Our target is the cyanophage baseplate Pam3 plug gp18 domain-containing protein from Photorhabdus.

Here is its sequence: MAGIVEIPLSPINQQFDVQLDGINYKMKLIWRDIAGWILDIMTSDSEPIVTGLPLIFGANLLEQYRHLGFNGSLIFYGDINQEKPLRSNLGEEDKLYFITN

And here is our starting nanobody, numbered sequentially along the chain: QWQLVESGGGLVQAGGSLRLSCTASGFTYDINLMGWYRQTAGNEREWVALIFKGGQTQYADSVKGRFTISRDNAKNTVYLQMNSLKPEDTAVYYCTALVRNRVTGESRQYWGQGTPVTVSS

Predicted starting complex, target first:
Amino acid sequence: MAGIVEIPLSPINQQFDVQLDGINYKMKLIWRDIAGWILDIMTSDSEPIVTGLPLIFGANLLEQYRHLGFNGSLIFYGDINQEKPLRSNLGEEDKLYFITN
Amino acid sequence: QWQLVESGGGLVQAGGSLRLSCTASGFTYDINLMGWYRQTAGNEREWVALIFKGGQTQYADSVKGRFTISRDNAKNTVYLQMNSLKPEDTAVYYCTALVRNRVTGESRQYWGQGTPVTVSS
């Protein structure tokens, strides 16, 4: 089913359940001093699928993982005047979207 | 009440161009992104082009280099300039908008009625 979902985030380290294209996942976000926000994606049983994804603007974060069955693109969008995402902007200025084909 | 009104569809020969427009009105909250999906006969809708509130754009691979999405903030209108059209581009084109409800935090996707585009050989 085609659609766009905003994944609600807050500027804190967090782990939460999320449904993407009808499939349940867990996501974990941790701020790292040098690398910025780092995303892990896990099964609903907390088994790792993709670990260590930096949230960077404008690219499909799952581009290299198309073979893992994600039916869509994960796009991080924010203030284009920032070279790097600010810690405090997560979930407000800087938003994460899943775009299903 | 909210509306998404598309215009600009029609019949065009292969190699030709069309410009689609979509005007948004009546939304209580700011629109986070707008864009275009299309539906060809016998298939599900597929995304075509998206433009985010800050102006960044994303395109489906099948239209990159041929289609351009843009926004007129004063008119709350998005445009899809479709160049070098192919018969495969024949579809009903739907405007869409994603809006976050600031009270509930929930984001919802809204759809226009669609505008048909036919590209003949």

Every structure we discuss, and every rise, fall or tie in binding, is a computational estimate rather than a measurement.

## Design 1: Asn32→Gln

We begin in the nanobody's CDR1, where Asn32 just grazes the target's Glu6, Lys95 and Tyr97. We evaluate Asn32→Gln, and this binder is predicted to bind about as strongly as the parent, meaning our best design so far.

The longer side chain rests against the target's Lys95 and hydrogen-bonds to it, but our Arg100 loses a hydrogen bond to the backbone of target Gly91. Perhaps the two cancel. We keep only improvements, so the starting nanobody remains the parent.

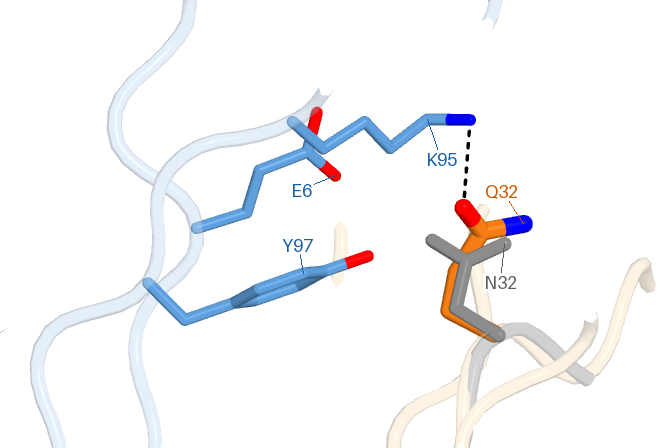
Asn32→Gln beside the target's Glu6, Lys95 and Tyr97, with the old side chain gray, the new one orange and target residues blue. Dashes in these pictures mark polar contacts in a single prediction; the text follows the consensus of the predictions, so the two can differ.

## Design 2: Phe52→Leu

Over in CDR2, our Phe52 lies against two target tyrosines, Tyr77 and Tyr97. It seems from the prediction that Phe52→Leu, placed in the parent, is unfavorable to binding.

Leucine reaches only the target's Tyr77, and our Gln56 loses touch with target Ile80. A broad aromatic ring probably spans the two tyrosines in a way that leucine cannot.

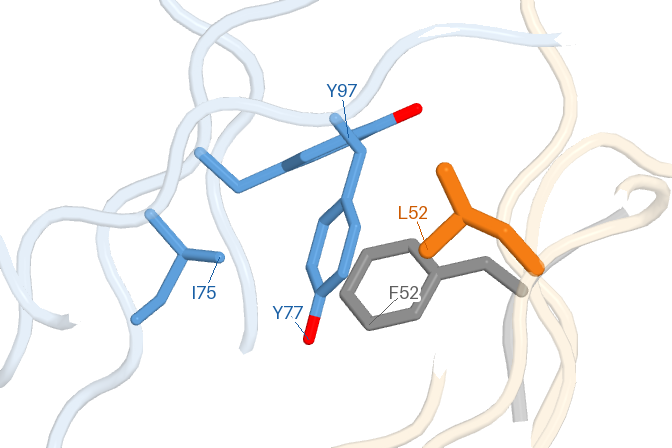
Phe52→Leu with the target's Ile75, Tyr77 and Tyr97.

## Design 3: Leu33→Ser and Phe52→Pro

Now we take two swaps together. Leu33, in CDR1, contacts the target's Ile4 and Tyr97, while our Phe52 bridges the tyrosine pair. The variant with Leu33→Ser and Phe52→Pro probably binds the target far worse, going by the prediction.

No reliable binding arrangement emerges, so we have no new contacts to inspect. Both swaps remove hydrophobic surface, and proline may also distort the backbone, but we cannot divide the blame.

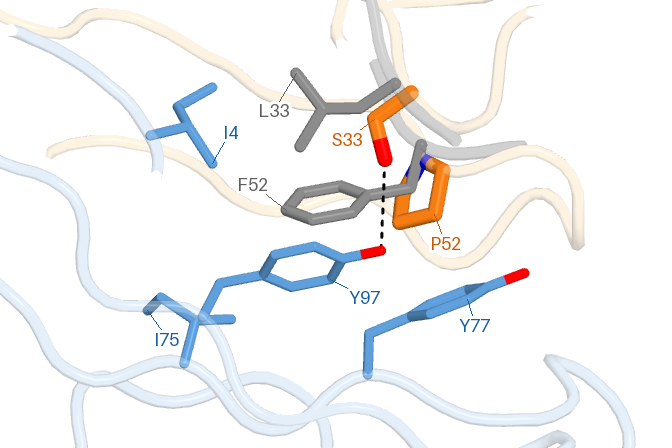
Leu33→Ser and Phe52→Pro with the target's Ile4, Ile75, Tyr77 and Tyr97.

## Design 4: Leu98→Tyr

Our Leu98 reaches from CDR3 to those same target residues, Ile4 and Tyr97. Basically, Leu98→Tyr pushes predicted binding sharply downward.

Again, the nanobody cannot be placed on the target with confidence. One plausible reading is that the space suits a leucine and cannot take a longer, rigid ring tipped with a hydroxyl.

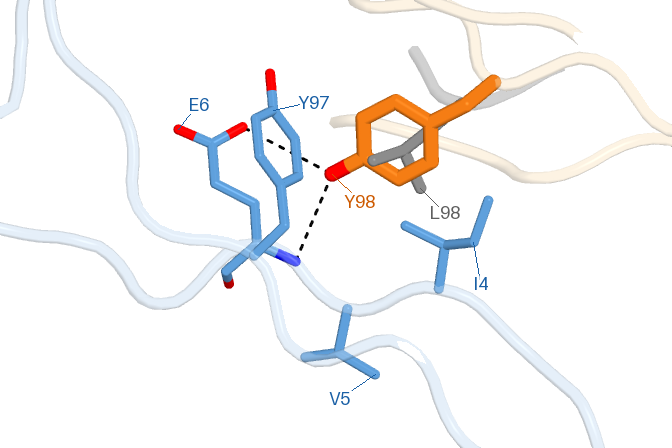
Leu98→Tyr near the target's Ile4, Val5, Glu6 and Tyr97.

## Design 5: Leu50→Arg and Phe52→Ile

Back in CDR2, Leu50 sits against the target's Ile4 and Ile99, and Phe52 against its tyrosine pair. The variant with Leu50→Arg and Phe52→Ile is predicted to bind the target far worse.

The complex is too uncertain to read. Arginine would bring a charge between greasy side chains, and isoleucine removes the ring that seemed useful earlier. Either could hurt, or both.

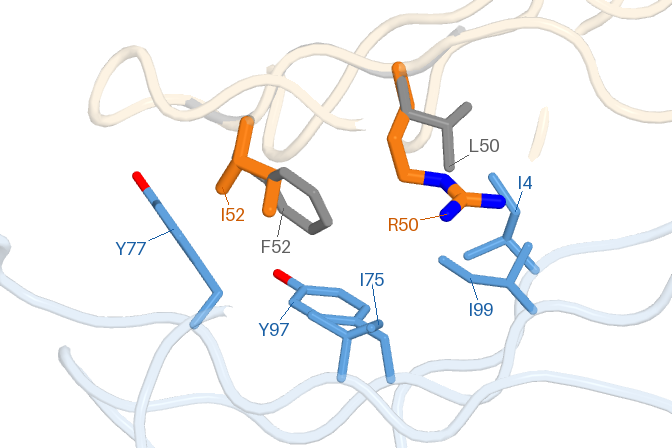
Leu50→Arg and Phe52→Ile, overlaid on the parent's pose, with the target's Ile4, Tyr77, Tyr97 and Ile99.

## Design 6: Arg100→Gln

Arg100, in our CDR3, forms a salt bridge with the target's Glu6 and a hydrogen bond to its Gly91 backbone. When we evaluate Arg100→Gln, the binder is expected to hold on about as strongly as the parent.

Glutamine gives up both interactions and hydrogen-bonds to the target's Lys95 instead. That may be enough compensation, since salt bridges often contribute little once the cost of shedding water is paid. Arginine stays.

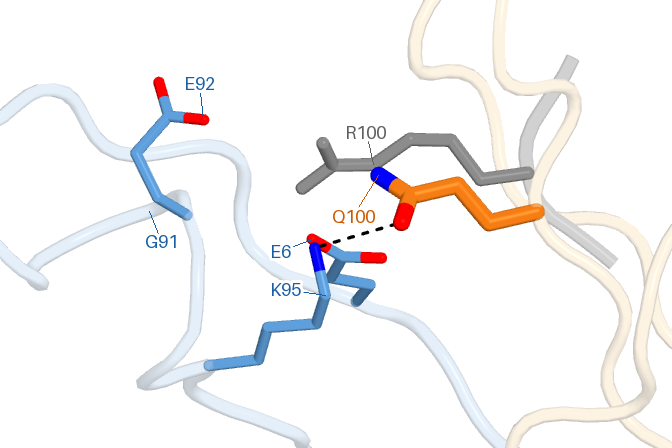
Arg100→Gln among the target's Glu6, Gly91, Glu92 and Lys95.

## Design 7: Ser107→Pro

Further along CDR3, Ser107 hydrogen-bonds to the target's Glu6. Placed in the parent, Ser107→Pro appears unfavorable to modelled binding.

Proline still touches that glutamate but has no hydrogen-bond donor to offer, and our Arg100 loses its bond to the target's Gly91 backbone. Those missing bonds, perhaps with a stiffer loop, could explain the drop.

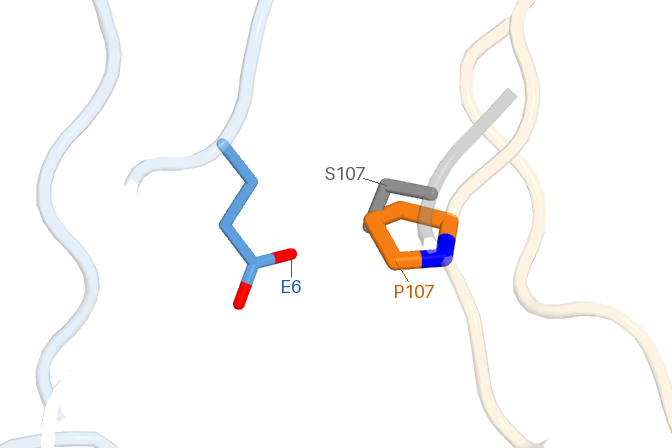
Ser107→Pro next to the target's Glu6.

## Design 8: Gly54→Ala

Gly54, in CDR2, uses its backbone to hydrogen-bond with the target's Tyr77. The Gly54→Ala variant probably binds about equally well, according to the calculation.

Alanine loses that bond and only brushes the target's Gly78, while our Gln58 picks up a hydrogen bond to target Tyr77. The tyrosine seems simply to trade partners, and we keep glycine.

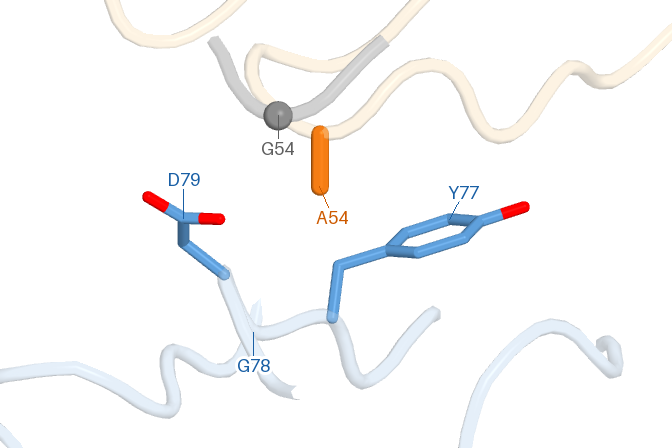
Gly54→Ala alongside the target's Tyr77, Gly78 and Asp79.

## Design 9: Gln56→Gly and Glu106→Gln

Gln56, in CDR2, hydrogen-bonds to the target's Tyr77 and leans on both that ring and target Ile80. Glu106, in CDR3, has no lasting contact with the target. Basically, Gln56→Gly and Glu106→Gln together push predicted binding strongly upward, and this becomes our parent.

Glycine hardly meets the old partners, and Gln106 still has none. The gains are elsewhere: our Gln58 now lies against the target's Tyr77 and hydrogen-bonds to it, and our Asn32 settles against target Lys95. Removing a side chain may let CDR2 seat better, while removing a negative charge may suit a site with several acidic residues. This design cannot separate the two.

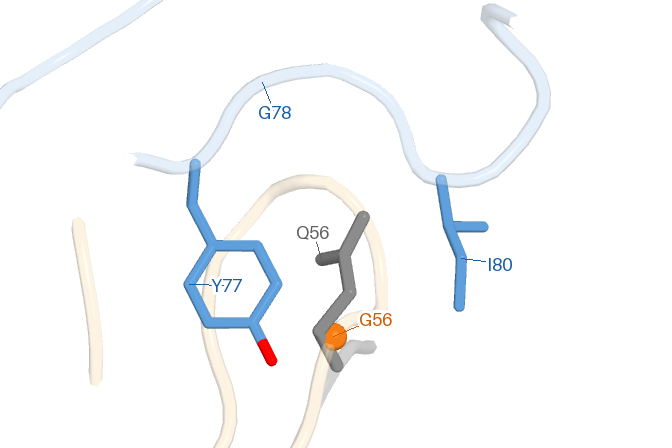
Gln56→Gly with the target's Tyr77, Gly78 and Ile80.

## Design 10: Asn32→Glu and Gln58→Arg

In this parent, Asn32 touches the target's Lys95. Our Gln58, in CDR2, rests on target Tyr77 and hydrogen-bonds to both it and the target's Gly58 backbone. The variant with Asn32→Glu and Gln58→Arg is computed to bind the target worse.

Glu32 makes a salt bridge with the lysine. Arg58 keeps the backbone bond and meets the target's Ile75, but abandons its Tyr77. Losing the tyrosine may outweigh the new charge pair, although neither swap is tested alone.

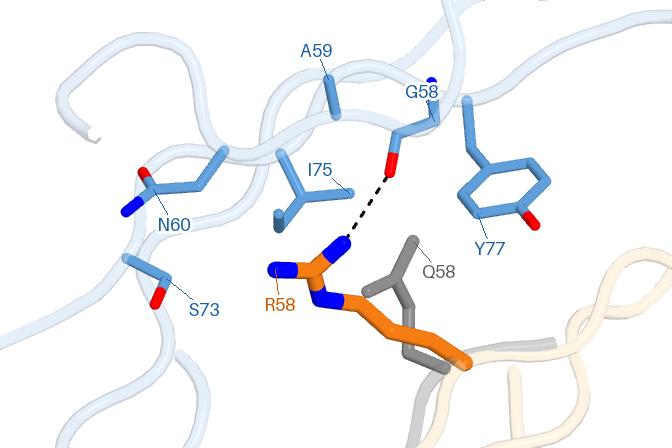
Gln58→Arg amid target residues including Gly58, Ile75 and Tyr77.

## Design 11: Gly54→Lys and Gln58→Leu

Our Gly54 now shares a backbone-to-backbone hydrogen bond with the target's Ile80, while our Gln58 holds the target's Gly58 and Tyr77. We evaluate Gly54→Lys with Gln58→Leu, and predicted binding roughly matches the parent's, so neither is kept.

Lys54 forms a salt bridge with target Glu93, and Leu58 rests on target Ile75. A backbone bond to the target's Tyr77 also passes from our Thr57 to our Gly56. The new interactions plausibly offset the lost ones.

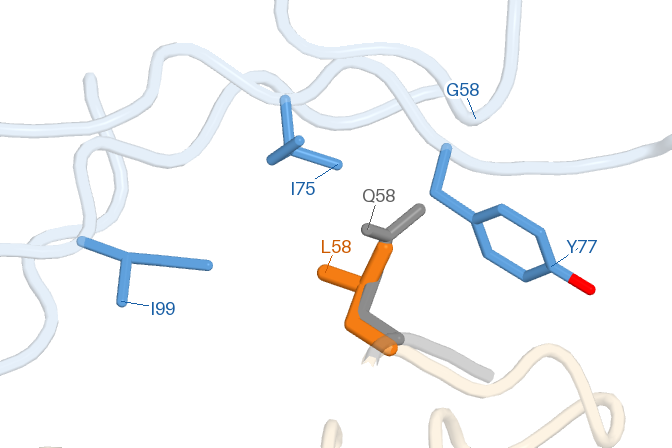
Gln58→Leu with the target's Gly58, Ile75, Tyr77 and Ile99.

## Design 12: Arg100→Asn

We return to our Arg100, which now pairs with the target's Glu6 and Glu92 and bonds to its Gly91 backbone, though close to its positively charged Lys95. It seems that Arg100→Asn, in this parent, is unfavorable to predicted binding.

Asn100 hydrogen-bonds to target Glu6, as does our Asn32, but both salt bridges are gone. Why was glutamine tolerated earlier? It reaches further than asparagine, and arginine had no bridge to target Glu92 in that parent, so there may have been less to lose.

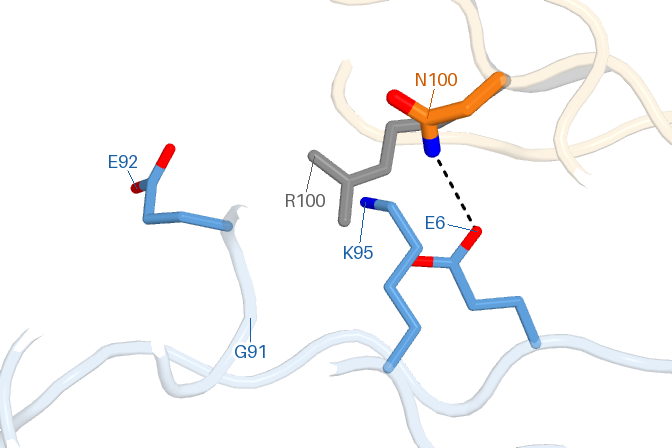
Arg100→Asn among the target's Glu6, Gly91, Glu92 and Lys95.

## Design 13: Leu33→Val

Recall that our Leu33 sits against the target's Ile4 and Tyr97. The Leu33→Val variant probably binds better, the prediction tells us, and it becomes the parent.

Valine keeps both contacts while its neighbors rearrange. Our Phe52 now reaches target Ile4, our Leu50 and framework Tyr37 stop pressing on that side chain, and Tyr37 gains contact with target Gly3. A smaller residue that is still hydrophobic may let the surfaces fit more comfortably.

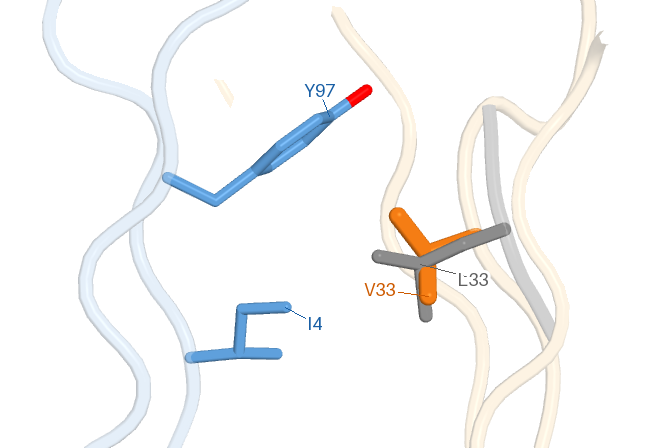
Leu33→Val against the target's Ile4 and Tyr97.

## Design 14: Tyr29→Glu

Tyr29, in CDR1, makes no consistent contact with the target. Basically, Tyr29→Glu moves computed binding upward, so we carry it forward.

Glutamate makes no consistent contact either. Elsewhere, our Lys53 gains packing and a salt bridge with target Asp79, while our Arg100 loses its bridge to target Glu92. The loops may be shifting indirectly, but the contacts do not clearly explain the gain.

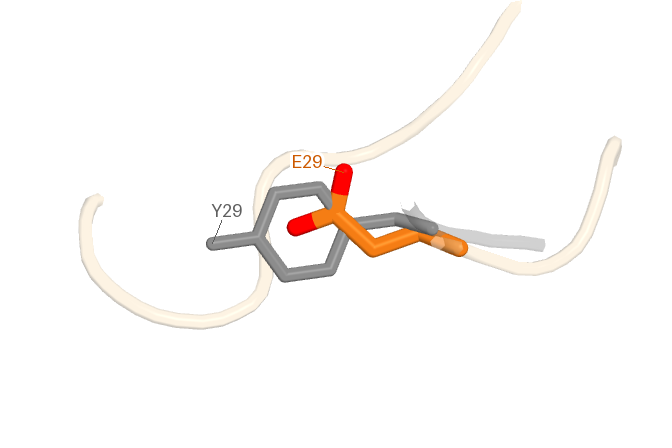
Tyr29→Glu, with no target residue near enough to draw.

## Design 15: Leu98→His

Our Leu98 still lies against the target's Ile4 and Tyr97. The Leu98→His variant is predicted to bind the target far worse.

Histidine retains target Ile4 but loses Tyr97. Our Tyr37 also loses a hydrogen bond to the target's Ile4 backbone, and our Phe52 comes off that residue. New packing by our Leu50, Gln58 and Gln109 apparently cannot compensate. Together with the tyrosine swap, this suggests that rings bearing polar groups fit this hydrophobic spot poorly.

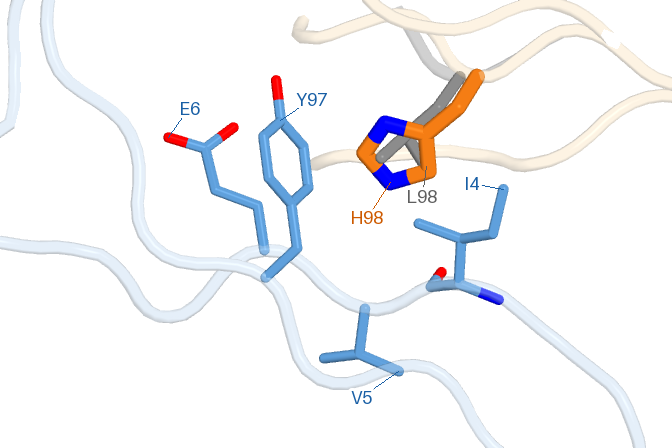
Leu98→His near the target's Ile4, Val5, Glu6 and Tyr97.

## Design 16: Lys53→Gln and Gly56→Trp

In CDR2, Lys53 holds its salt bridge to the target's Asp79, and Gly56 only skims target Tyr77. We evaluate Lys53→Gln with Gly56→Trp, and this binder is expected to bind more weakly than the parent.

Tryptophan spreads across the target's Phe57, Gly58, Tyr77 and Ile80 and bonds to its Gly78 backbone, while Gln53 hydrogen-bonds to target Lys95. But the salt bridge goes, along with the hydrogen bonds from our Tyr37 to target Ile4 and our Thr57 to target Tyr77. Those losses may outweigh the added surface, though we cannot pin the result on one swap.

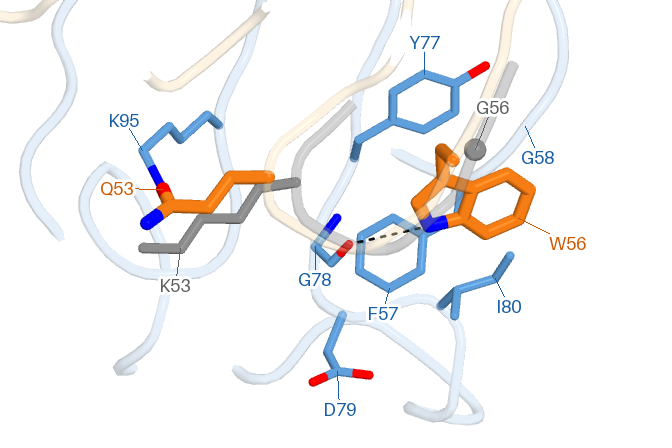
Lys53→Gln and Gly56→Trp with target residues including Phe57, Tyr77, Asp79, Ile80 and Lys95.

## Design 17: Gly56→Thr

Now we change only our Gly56, with its glancing contact on the target's Tyr77. It seems that Gly56→Thr, placed in the parent, is strongly unfavorable to predicted binding.

Threonine does press against the tyrosine. However, our Val33 and Phe52 lose target Ile4, and our Tyr37 loses its bond to that residue's backbone, even as our Tyr37, Trp47 and Leu50 gain packing. A side chain here may nudge the whole nanobody out of its preferred position.

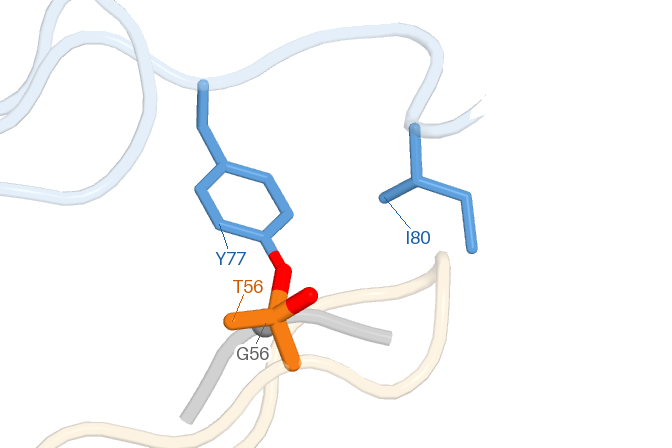
Gly56→Thr beside the target's Tyr77 and Ile80.

## What this target wants

Our best nanobody is design 14, carrying Tyr29→Glu, Leu33→Val, Gln56→Gly and Glu106→Gln. It is predicted to bind far better than the start, with a confidently modelled interface.

Here is its sequence: QWQLVESGGGLVQAGGSLRLSCTASGFTEDINVMGWYRQTAGNEREWVALIFKGGGTQYADSVKGRFTISRDNAKNTVYLQMNSLKPEDTAVYYCTALVRNRVTGQSRQYWGQGTPVTVSS

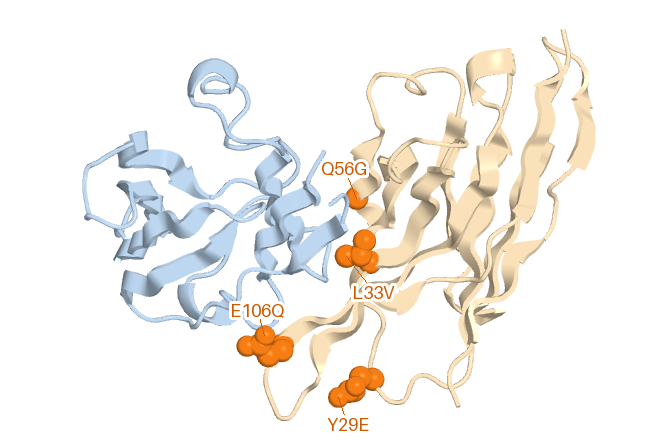
The whole final complex, with the target pale blue, the nanobody pale orange and the side chains that differ from the start as orange spheres.

So what do the predictions favor? First, a well-fitted hydrophobic surface over the target's Ile4, Tyr77, Tyr97 and Ile99. On the nanobody, that means a compact valine at 33, an aromatic ring at 52 and leucine at 98, supported by Trp47 and Leu50. Our Tyr37 and Gln109, never varied, hydrogen-bond to the backbone of the target's N-terminal strand.

Around that core, they favor polar partners: our Ser107 and Arg100 for the target's Glu6, our Lys53 for its Asp79, and our Gln58 and Thr57 backbone for its Tyr77. Nanobody positions 32, 54, 58 and 100 tolerate some swaps, apparently when another contact compensates. Our Glu29 is favored for unclear reasons, and Gln106 is never tested alone.

Finally, the predictions favor glycine at nanobody position 56, even over residues that touch more of the target. They argue against polar rings at 98, proline at 107 and asparagine at 100, and against giving up the ring at 52, especially while making the hydrophobic core polar or charged.